The target is a STAS/SEC14 domain-containing protein from Sphingomonadales, possibly just one domain of it.

Target sequence: MFEITVDHERRLLRIVMHGFWDTEIMTAYSKAVREKLGELQRTVGCGYILINMVDYPIQSKEVAEGHAANLRIVKGRGEARVALVMQSALSKLQAARVAFDTGHSTFHSEAEALAWLFPEPRPPE

Starting minibinder: SEEEEEEEKEENDEELYELWDIGAEESDEVENEILAIMRVADKNEKDVEAVAEALEKVKEVLQ

Predicted starting complex, target first:
């Protein structure tokens, strides 16, 4: 299953994925992501995408190819920086296959991913 | 020694993923069988023996 959150202030699309997916869930996810990304792009623009895969086990090849297709469209249109959060070696290998041409970065925690996406924590004084 | 153990585990993880890719091209049934094995290994990812056992099981599936 998945959850998608739009953060207009940070121009961030936050995605959480979990469980075993079939093609029906993959199709629903692709539609939902496209809708939320479009909403953000029409308002403040989408500069950043965070995908939390900590509880997302290895998926079938067909599901993984669907993710690869989605990410190619995002990078082909765009300038969004993509941060992936995962904690197992096999998940990292899956991500490398799915996102090999996207310039993404992988992190062990959301905190590390957010620090990479938003590197200027200090206010101007 | 910790570094050697982590390198062996990484090599086994990579081999396991490569064998899954081969099995996925043979049939959906082979893919699903290997995927179930990999998911068990993934849940026990800190257990070096679990990954080695998964690798042996996948090789048997592909024979």
């Amino acid at each position: 299953m998945f959850e998608i959150t739009v953060d207009h202030e940070r121009r961030l699309l936050r995605i959480v994925m979990h469980g075993f997916w079939d093609t029906e869930i993959m199709t629903a996810y692709s539609k939902a992501v496209r809708e939320k990304l479009g909403e953000l792009q029409r308002t403040v623009g989408c500069g950043y995408i965070l995908i939390n895969m900590v509880d997302y086990p290895i998926q079938s090849k067909e599901v993984a190819e669907g993710h690869a297709a989605n990410l190619r469209i995002v990078k082909g249109r765009g300038e969004a920086r993509v941060a992936l959060v995962m904690q197992s070696a096999l998940s990292k290998l899956q991500a490398a296959r799915v996102a090999f041409d996207t310039g993404h970065s992988t992190f062990h925690s959301e905190a590390e991913a957010l620090a990479w996406l938003f590197p200027e924590p200090r206010p101007p004084e | 020694s910790e570094e050697e153990e982590e390198e062996e585990k990484e090599e086994n993880d990579e081999e396991l993923y490569e064998l899954w890719d081969i099995g996925a091209e043979e049939s959906d049934e082979v893919e699903n069988e290997i995927l179930a094995i990999m998911r068990v290994a993934d849940k026990n990812e800190k257990d070096v023996e679990a990954v080695a056992e998964a690798l042996e099981k996948v090789k048997e599936v592909l024979q």

All structures here are computer models, and every effect on binding is predicted from them rather than measured.

## Candidate 1: W20F

The binder's W20, in helix 1, rests against target residues I58, Q59, S60 and K61. How does W20F change binding?

Prediction: It erodes binding, so the starting design remains the current lead.

The variant cannot be placed reliably on the target. Phenylalanine is smaller than tryptophan and cannot donate a hydrogen bond, which may suit this partly polar patch poorly.

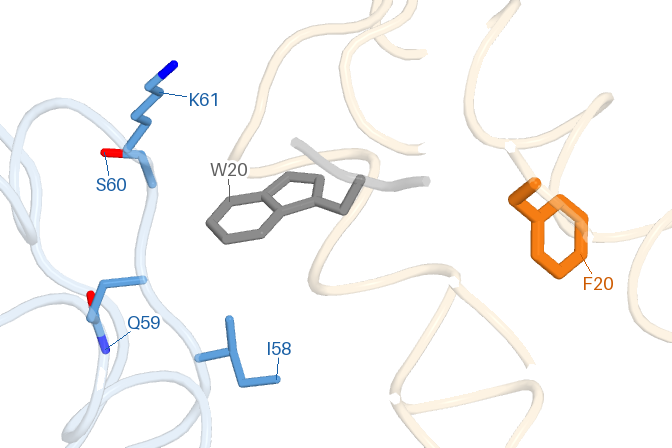
W20F (old side chain gray, new orange) laid onto the earlier pose, with target I58, Q59, S60 and K61 in blue. These views use one predicted model apiece and draw its polar contacts as dashes; the text follows the consensus of the predictions, so the two can differ.

## Candidate 2: D21E

D21, in helix 1, forms salt bridges with the target's K61 and R97. Is D21E affinity-enhancing, affinity-reducing or affinity-neutral?

Prediction: Affinity-enhancing, and this becomes the current lead.

E21 bridges only to R97, while the binder's M38 gains contact with target L90. The longer acid may let the helices settle more comfortably.

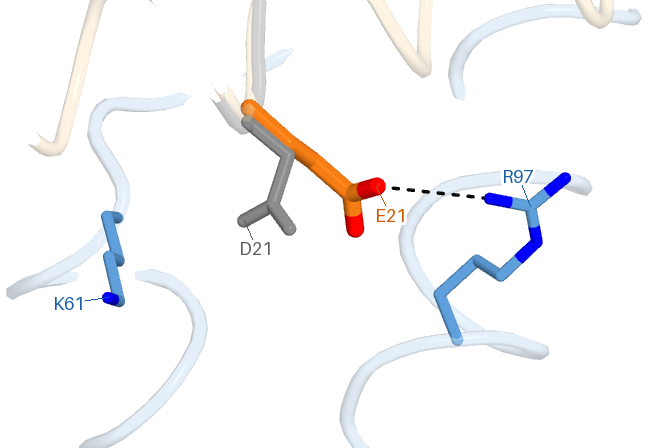
D21E with target K61 and R97.

## Candidate 3: W20Y

In the current lead, W20 touches the target's S60 and K61. How does W20Y fare by comparison?

Prediction: It fares better and is carried forward alongside E21.

Y20 hydrogen-bonds to the backbone of target K61. Tyrosine's hydroxyl probably supplies a polar anchor that phenylalanine cannot.

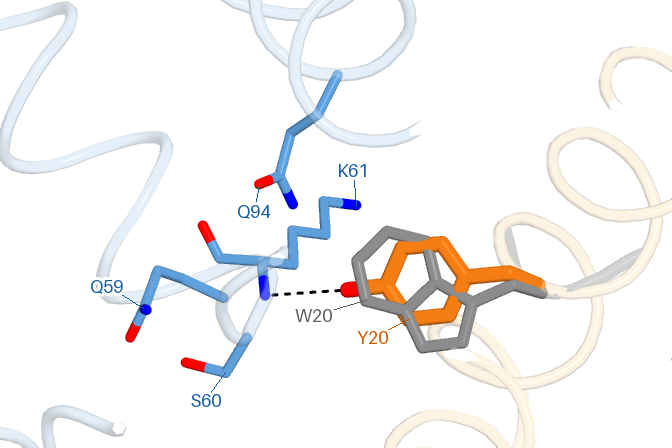
W20Y with target Q59, S60, K61 and Q94.

## Candidate 4: E18Y and E25P

In helix 1, E18 forms a salt bridge with target R97, and E25 with target K61. Are E18Y and E25P together beneficial, detrimental or neutral?

Prediction: Strongly detrimental, and both are dropped.

No dependable binding arrangement emerges. Both charges disappear and proline may distort the helix, but their effects cannot be separated here.

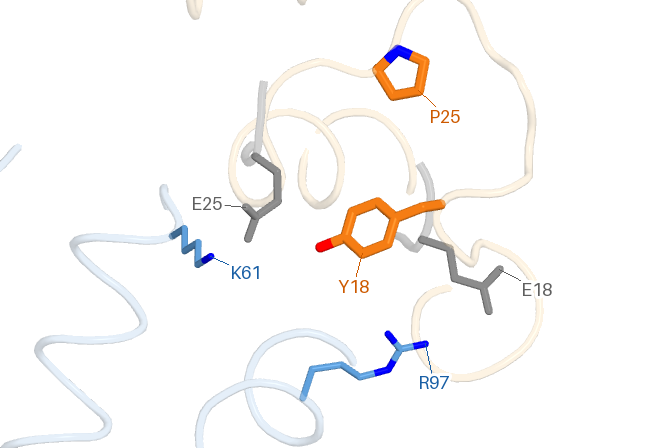
E18Y and E25P laid onto the earlier pose, with target K61 and R97.

## Candidate 5: E7R

E7, in helix 1, has no lasting contact with the target. What does E7R do to binding?

Prediction: It leaves binding about as is, and E7 stays.

Arginine finds no steady partner either, which probably explains why reversing the charge matters so little.

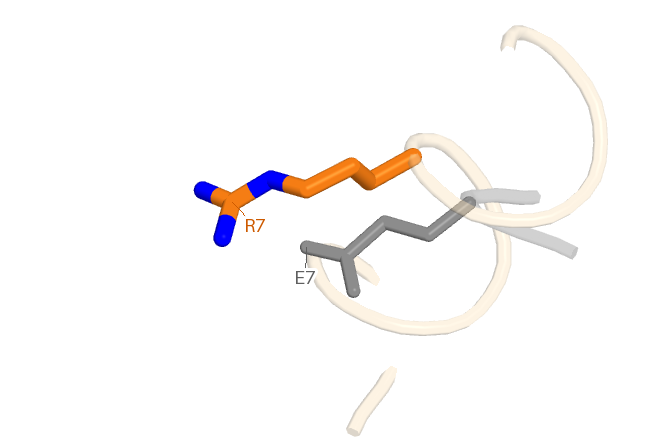
E7R, with no target residue close enough to draw.

## Candidate 6: D13L and D42Q

D13 in helix 1 and D42 in helix 2 both touch target L90, and D42 hydrogen-bonds to target S88. Do D13L and D42Q enhance affinity, reduce it or neither?

Prediction: They enhance it, and both join the current lead.

L13 still meets L90. Q42 nestles against the target's P57, S88 and L90, hydrogen-bonding to S88, S91 and the I58 backbone. Elsewhere, binder Y17 and E45 gain hydrogen bonds to target Q94 and S88 respectively, binder A24 meets target K61, and binder L16 leaves L90.

Removing charges beside a hydrophobic leucine plausibly helps, as may glutamine's longer reach, but neither substitution can be credited alone.

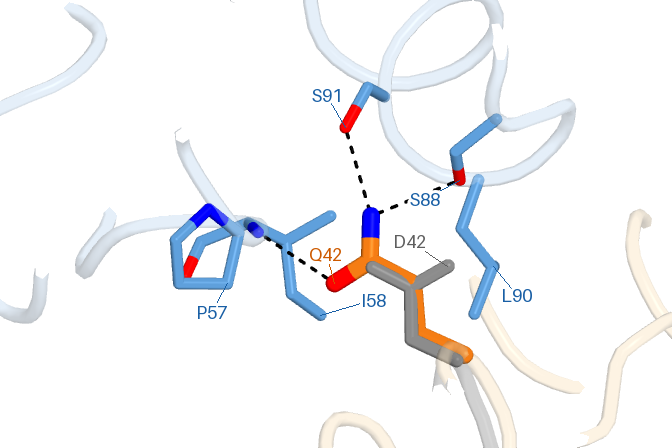
D42Q with target P57, I58, S88, L90 and S91.

## Candidate 7: R39I

R39, in helix 2, lies against target F20 and hydrogen-bonds to the target's I58 backbone. How does R39I compare with the current lead?

Prediction: It fares far worse and is set aside.

The variant's position on the target becomes uncertain. Isoleucine is short and branches near the backbone, so it may fail to reach F20.

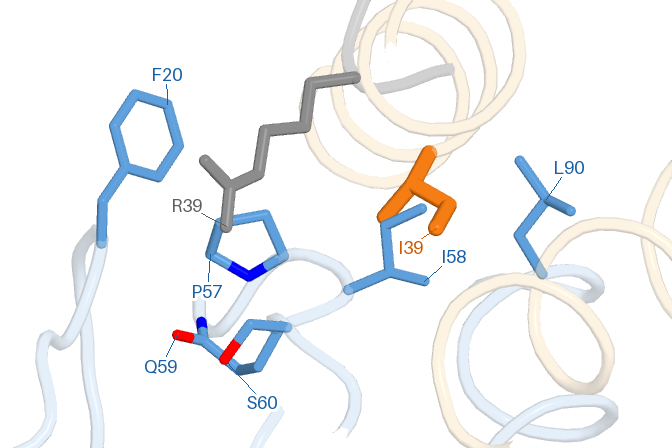
R39I laid onto the earlier pose, with target F20, P57, I58, Q59, S60 and L90.

## Candidate 8: L13A and Y17F

In helix 1, L13 touches target L90, while Y17 lies across target L93, Q94 and R97 and hydrogen-bonds to Q94. Which label fits L13A with Y17F: beneficial, detrimental or neutral?

Prediction: Detrimental, by a wide margin. Neither is kept.

A13 only grazes L90 and L93, and the binder's Q42 loses L90. F17 retains the ring's contacts but not the hydrogen bond. Lost bulk, the missing hydroxyl or both could be responsible.

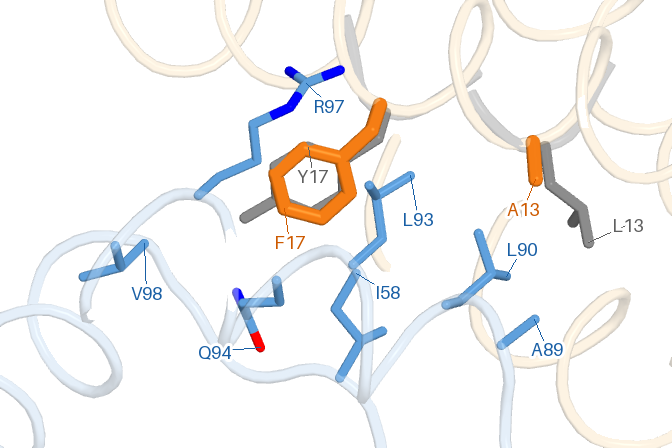
L13A and Y17F with target I58, A89, L90, L93, Q94, R97 and V98.

## Candidate 9: E31D

E31, in helix 2, touches target S60 and hydrogen-bonds to the target's K61 backbone. How does E31D affect binding?

Prediction: It erodes binding, so E31 stays.

D31 makes no consistent contact. The charge is unchanged, so aspartate is probably just too short.

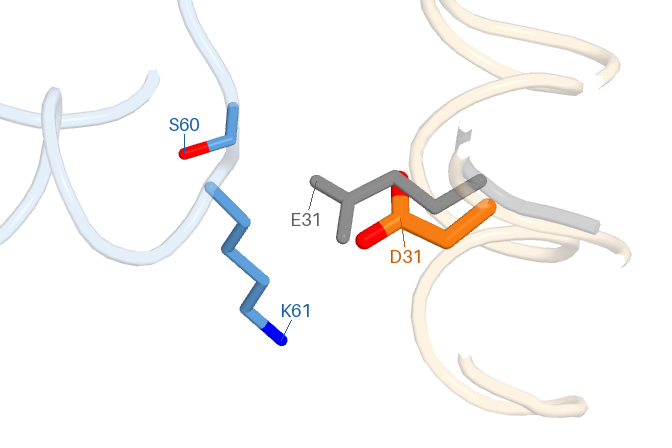
E31D with target S60 and K61.

## Candidate 10: E45Q

E45, in a binder loop, sits against the target's S88 and A89, hydrogen-bonding to S88 and the backbones of A89 and L90. Is E45Q affinity-enhancing, affinity-reducing or affinity-neutral?

Prediction: Affinity-reducing, and the current lead stands.

Q45 still bonds to S88 and A89 but trades the L90 backbone for that of target Q87, while the binder's Q42 loses L90. A89 and L90 begin a target helix, where exposed backbone NH groups likely prefer a negative carboxylate to a neutral amide.

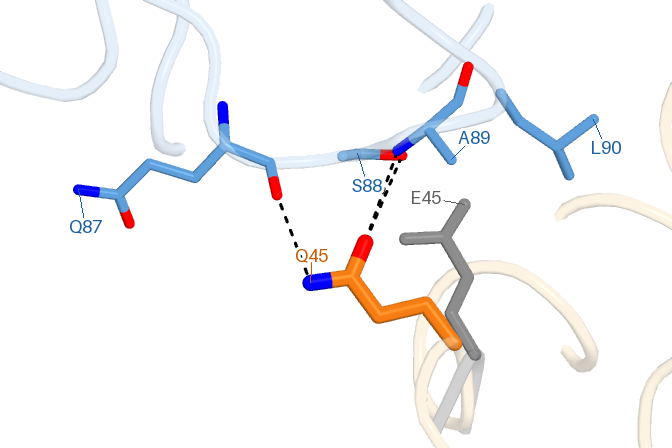
E45Q with target Q87, S88, A89 and L90.

## Candidate 11: E14F and R39Y

E14, in helix 1, touches target L93, and R39 engages the target's F20 and I58 backbone. How does E14F with R39Y fare against the current lead?

Prediction: About equally, and neither is adopted.

F14 still touches L93. Y39 meets target F20 and P57 without the I58 bond. Elsewhere, binder Y20 gains a hydrogen bond to the target's Q59 backbone, while binder A24 and Q42 lose target K61 and L90 respectively. Gains and losses may cancel.

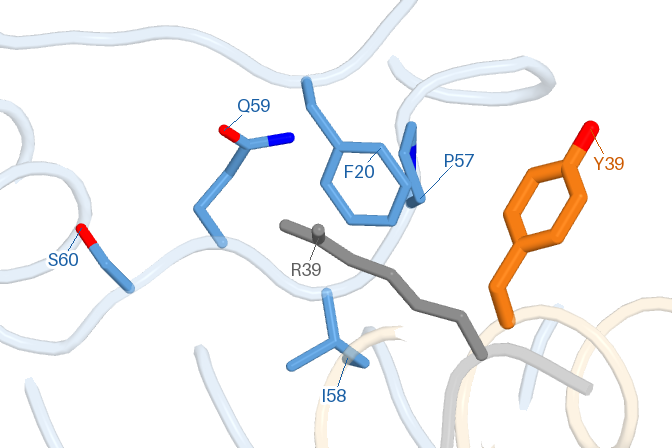
R39Y with target F20, P57, I58, Q59 and S60.

## Candidate 12: E45V

The binder's E45 hydrogen-bonds along the target's S88, A89 and L90. Is E45V beneficial, detrimental or neutral?

Prediction: Severely detrimental, so E45 remains.

V45 just brushes A89, and binder E14 loses target L93. Valine's side chain cannot hydrogen-bond at all, which may explain a larger setback than with glutamine.

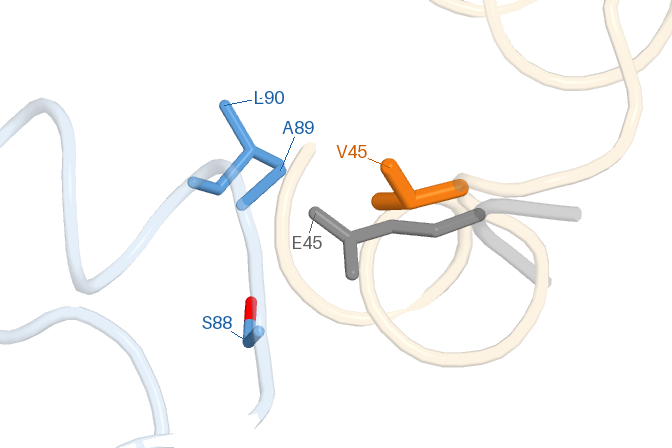
E45V with target S88, A89 and L90.

## Candidate 13: E18Q

The binder's E18 pairs its charge with target R97. How does E18Q alter binding?

Prediction: It leaves binding essentially unchanged, and E18 is retained.

Q18 scarcely reaches R97, while binder E45 gains contact with target L90. This salt bridge seems dispensable, perhaps because the binder's E21 also pairs with R97.

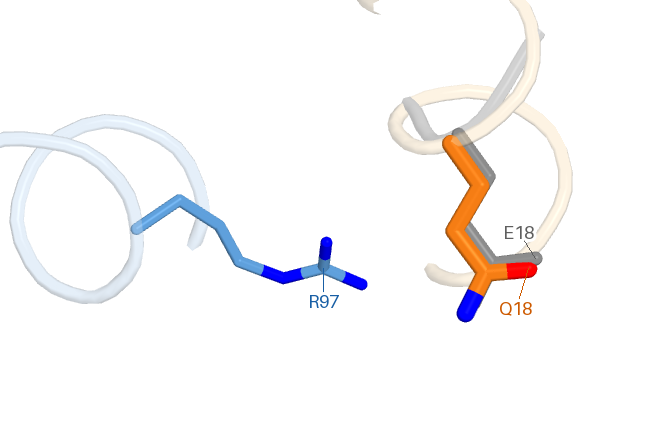
E18Q with target R97.

## Candidate 14: R39Y

The binder's R39 touches target F20 and bonds to the target's I58 backbone. Is R39Y alone affinity-enhancing, affinity-reducing or affinity-neutral?

Prediction: Roughly affinity-neutral, so R39 stays.

Y39 again meets F20 and P57, with the same shifts elsewhere as in candidate 11, suggesting E14F added little. Tyrosine's success in matching arginine, where isoleucine falls short, suggests that reaching F20 matters more than charge or the backbone bond.

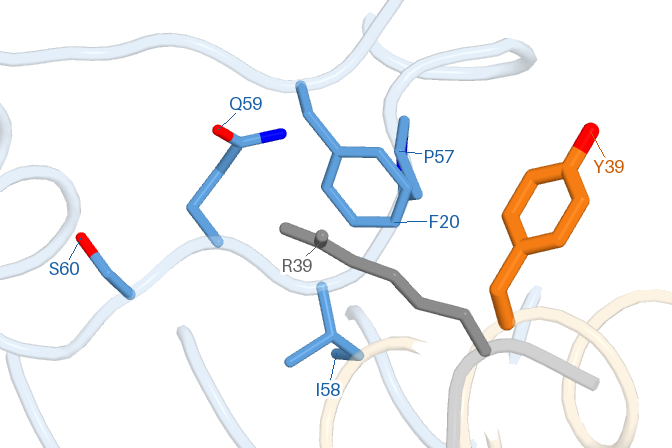
R39Y with target F20, P57, I58, Q59 and S60.

## Candidate 15: Y17L and Q42L

The binder's Y17 covers target L93, Q94 and R97, bonding to Q94. Its Q42 touches target P57 and L90 and bonds to S88, S91 and the I58 backbone. How does Y17L with Q42L compare with the current lead?

Prediction: It fares much worse, and both are discarded.

L17 keeps its neighbours without the hydrogen bond, and L42 only skims L90. Binder Y20 gains contact with target S60 and K61, while binder E18 loses its salt bridge. The missing hydrogen bonds are a likely cause, though each substitution's share is unknown.

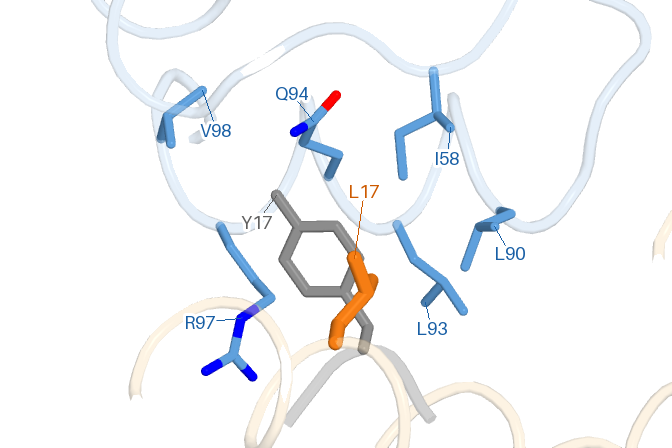
Y17L with target I58, L90, L93, Q94, R97 and V98.

## Candidate 16: Y20G and A24L

In helix 1, Y20 bonds to the backbone of target K61, and A24 rests against that same residue. Are Y20G and A24L together beneficial, detrimental or neutral?

Prediction: Highly detrimental, leaving the current lead in place.

The modelling yields no trustworthy placement. Glycine removes the tyrosine anchor and may loosen the helix, while leucine could crowd K61.

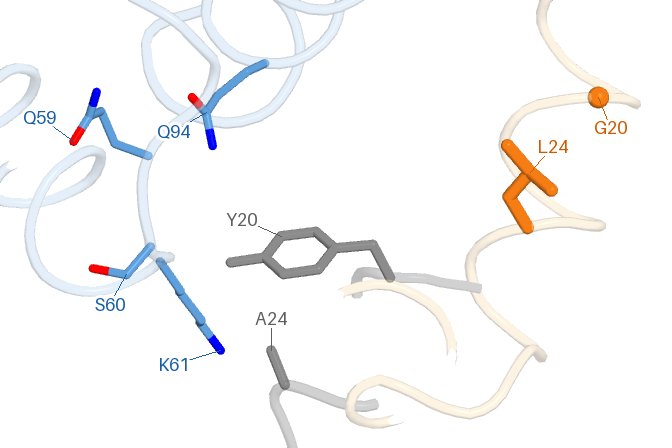
Y20G and A24L laid onto the earlier pose, with target Q59, S60, K61 and Q94.

## Candidate 17: L13S and A24G

The binder's L13 touches target L90, and its A24 touches target K61. What do L13S and A24G do to binding?

Prediction: They erode it sharply, and neither is kept.

How this variant docks is unclear. Both substitutions remove nonpolar surface and favor a helix less, so either could contribute.

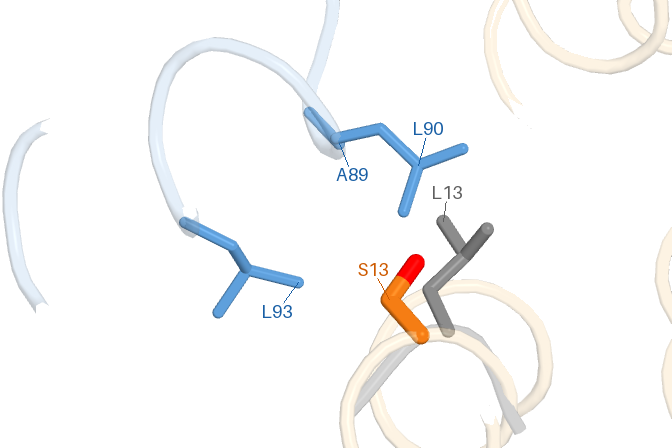
L13S laid onto the earlier pose, with target A89, L90 and L93.

## What the predictions favor

The best design is candidate 6, carrying D13L, W20Y, D21E and D42Q. It is predicted to bind far better than the starting design, with a confidently modelled interface.

Final sequence: SEEEEEEEKEENLEELYELYEIGAEESDEVENEILAIMRVAQKNEKDVEAVAEALEKVKEVLQ

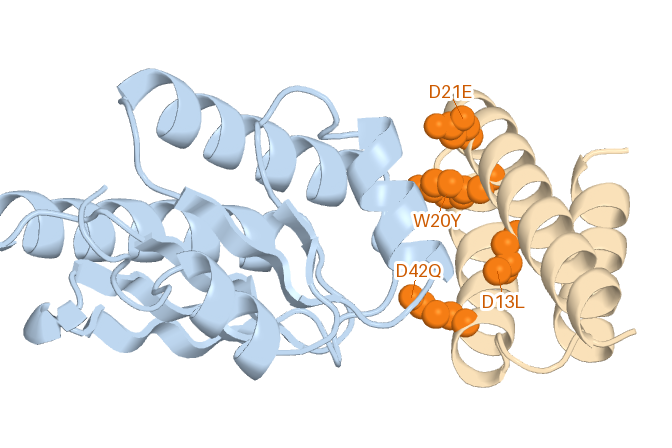
The final complex, with the target pale blue, the binder pale orange and the changed side chains as orange spheres.

Along the target's 57–61 loop and helix start, the predictions favor side chains that reach the backbone: tyrosine at binder position 20 and glutamate at 31. Binder L35 and M38 cover target I58, though neither was varied. Position 39 suits arginine or tyrosine, both long enough to meet target F20.

Along the target's 88–97 stretch, they favor glutamate at binder position 21 to pair with R97, and at 45 to cap the helix. Leucine at 13 beside L90, tyrosine at 17 bonding to Q94, and glutamine at 42 spanning both target stretches are also favored, although these were changed only in pairs. Binder positions 7, 14 and 18 tolerate the substitutions tried.

The predictions argue against phenylalanine at binder position 20, aspartate at 31, isoleucine at 39, and glutamine or valine at 45. On paired evidence only, they also discourage shrinking L13, removing the hydrogen-bonding groups at 17 and 42, and putting glycine or proline into the contacting part of helix 1.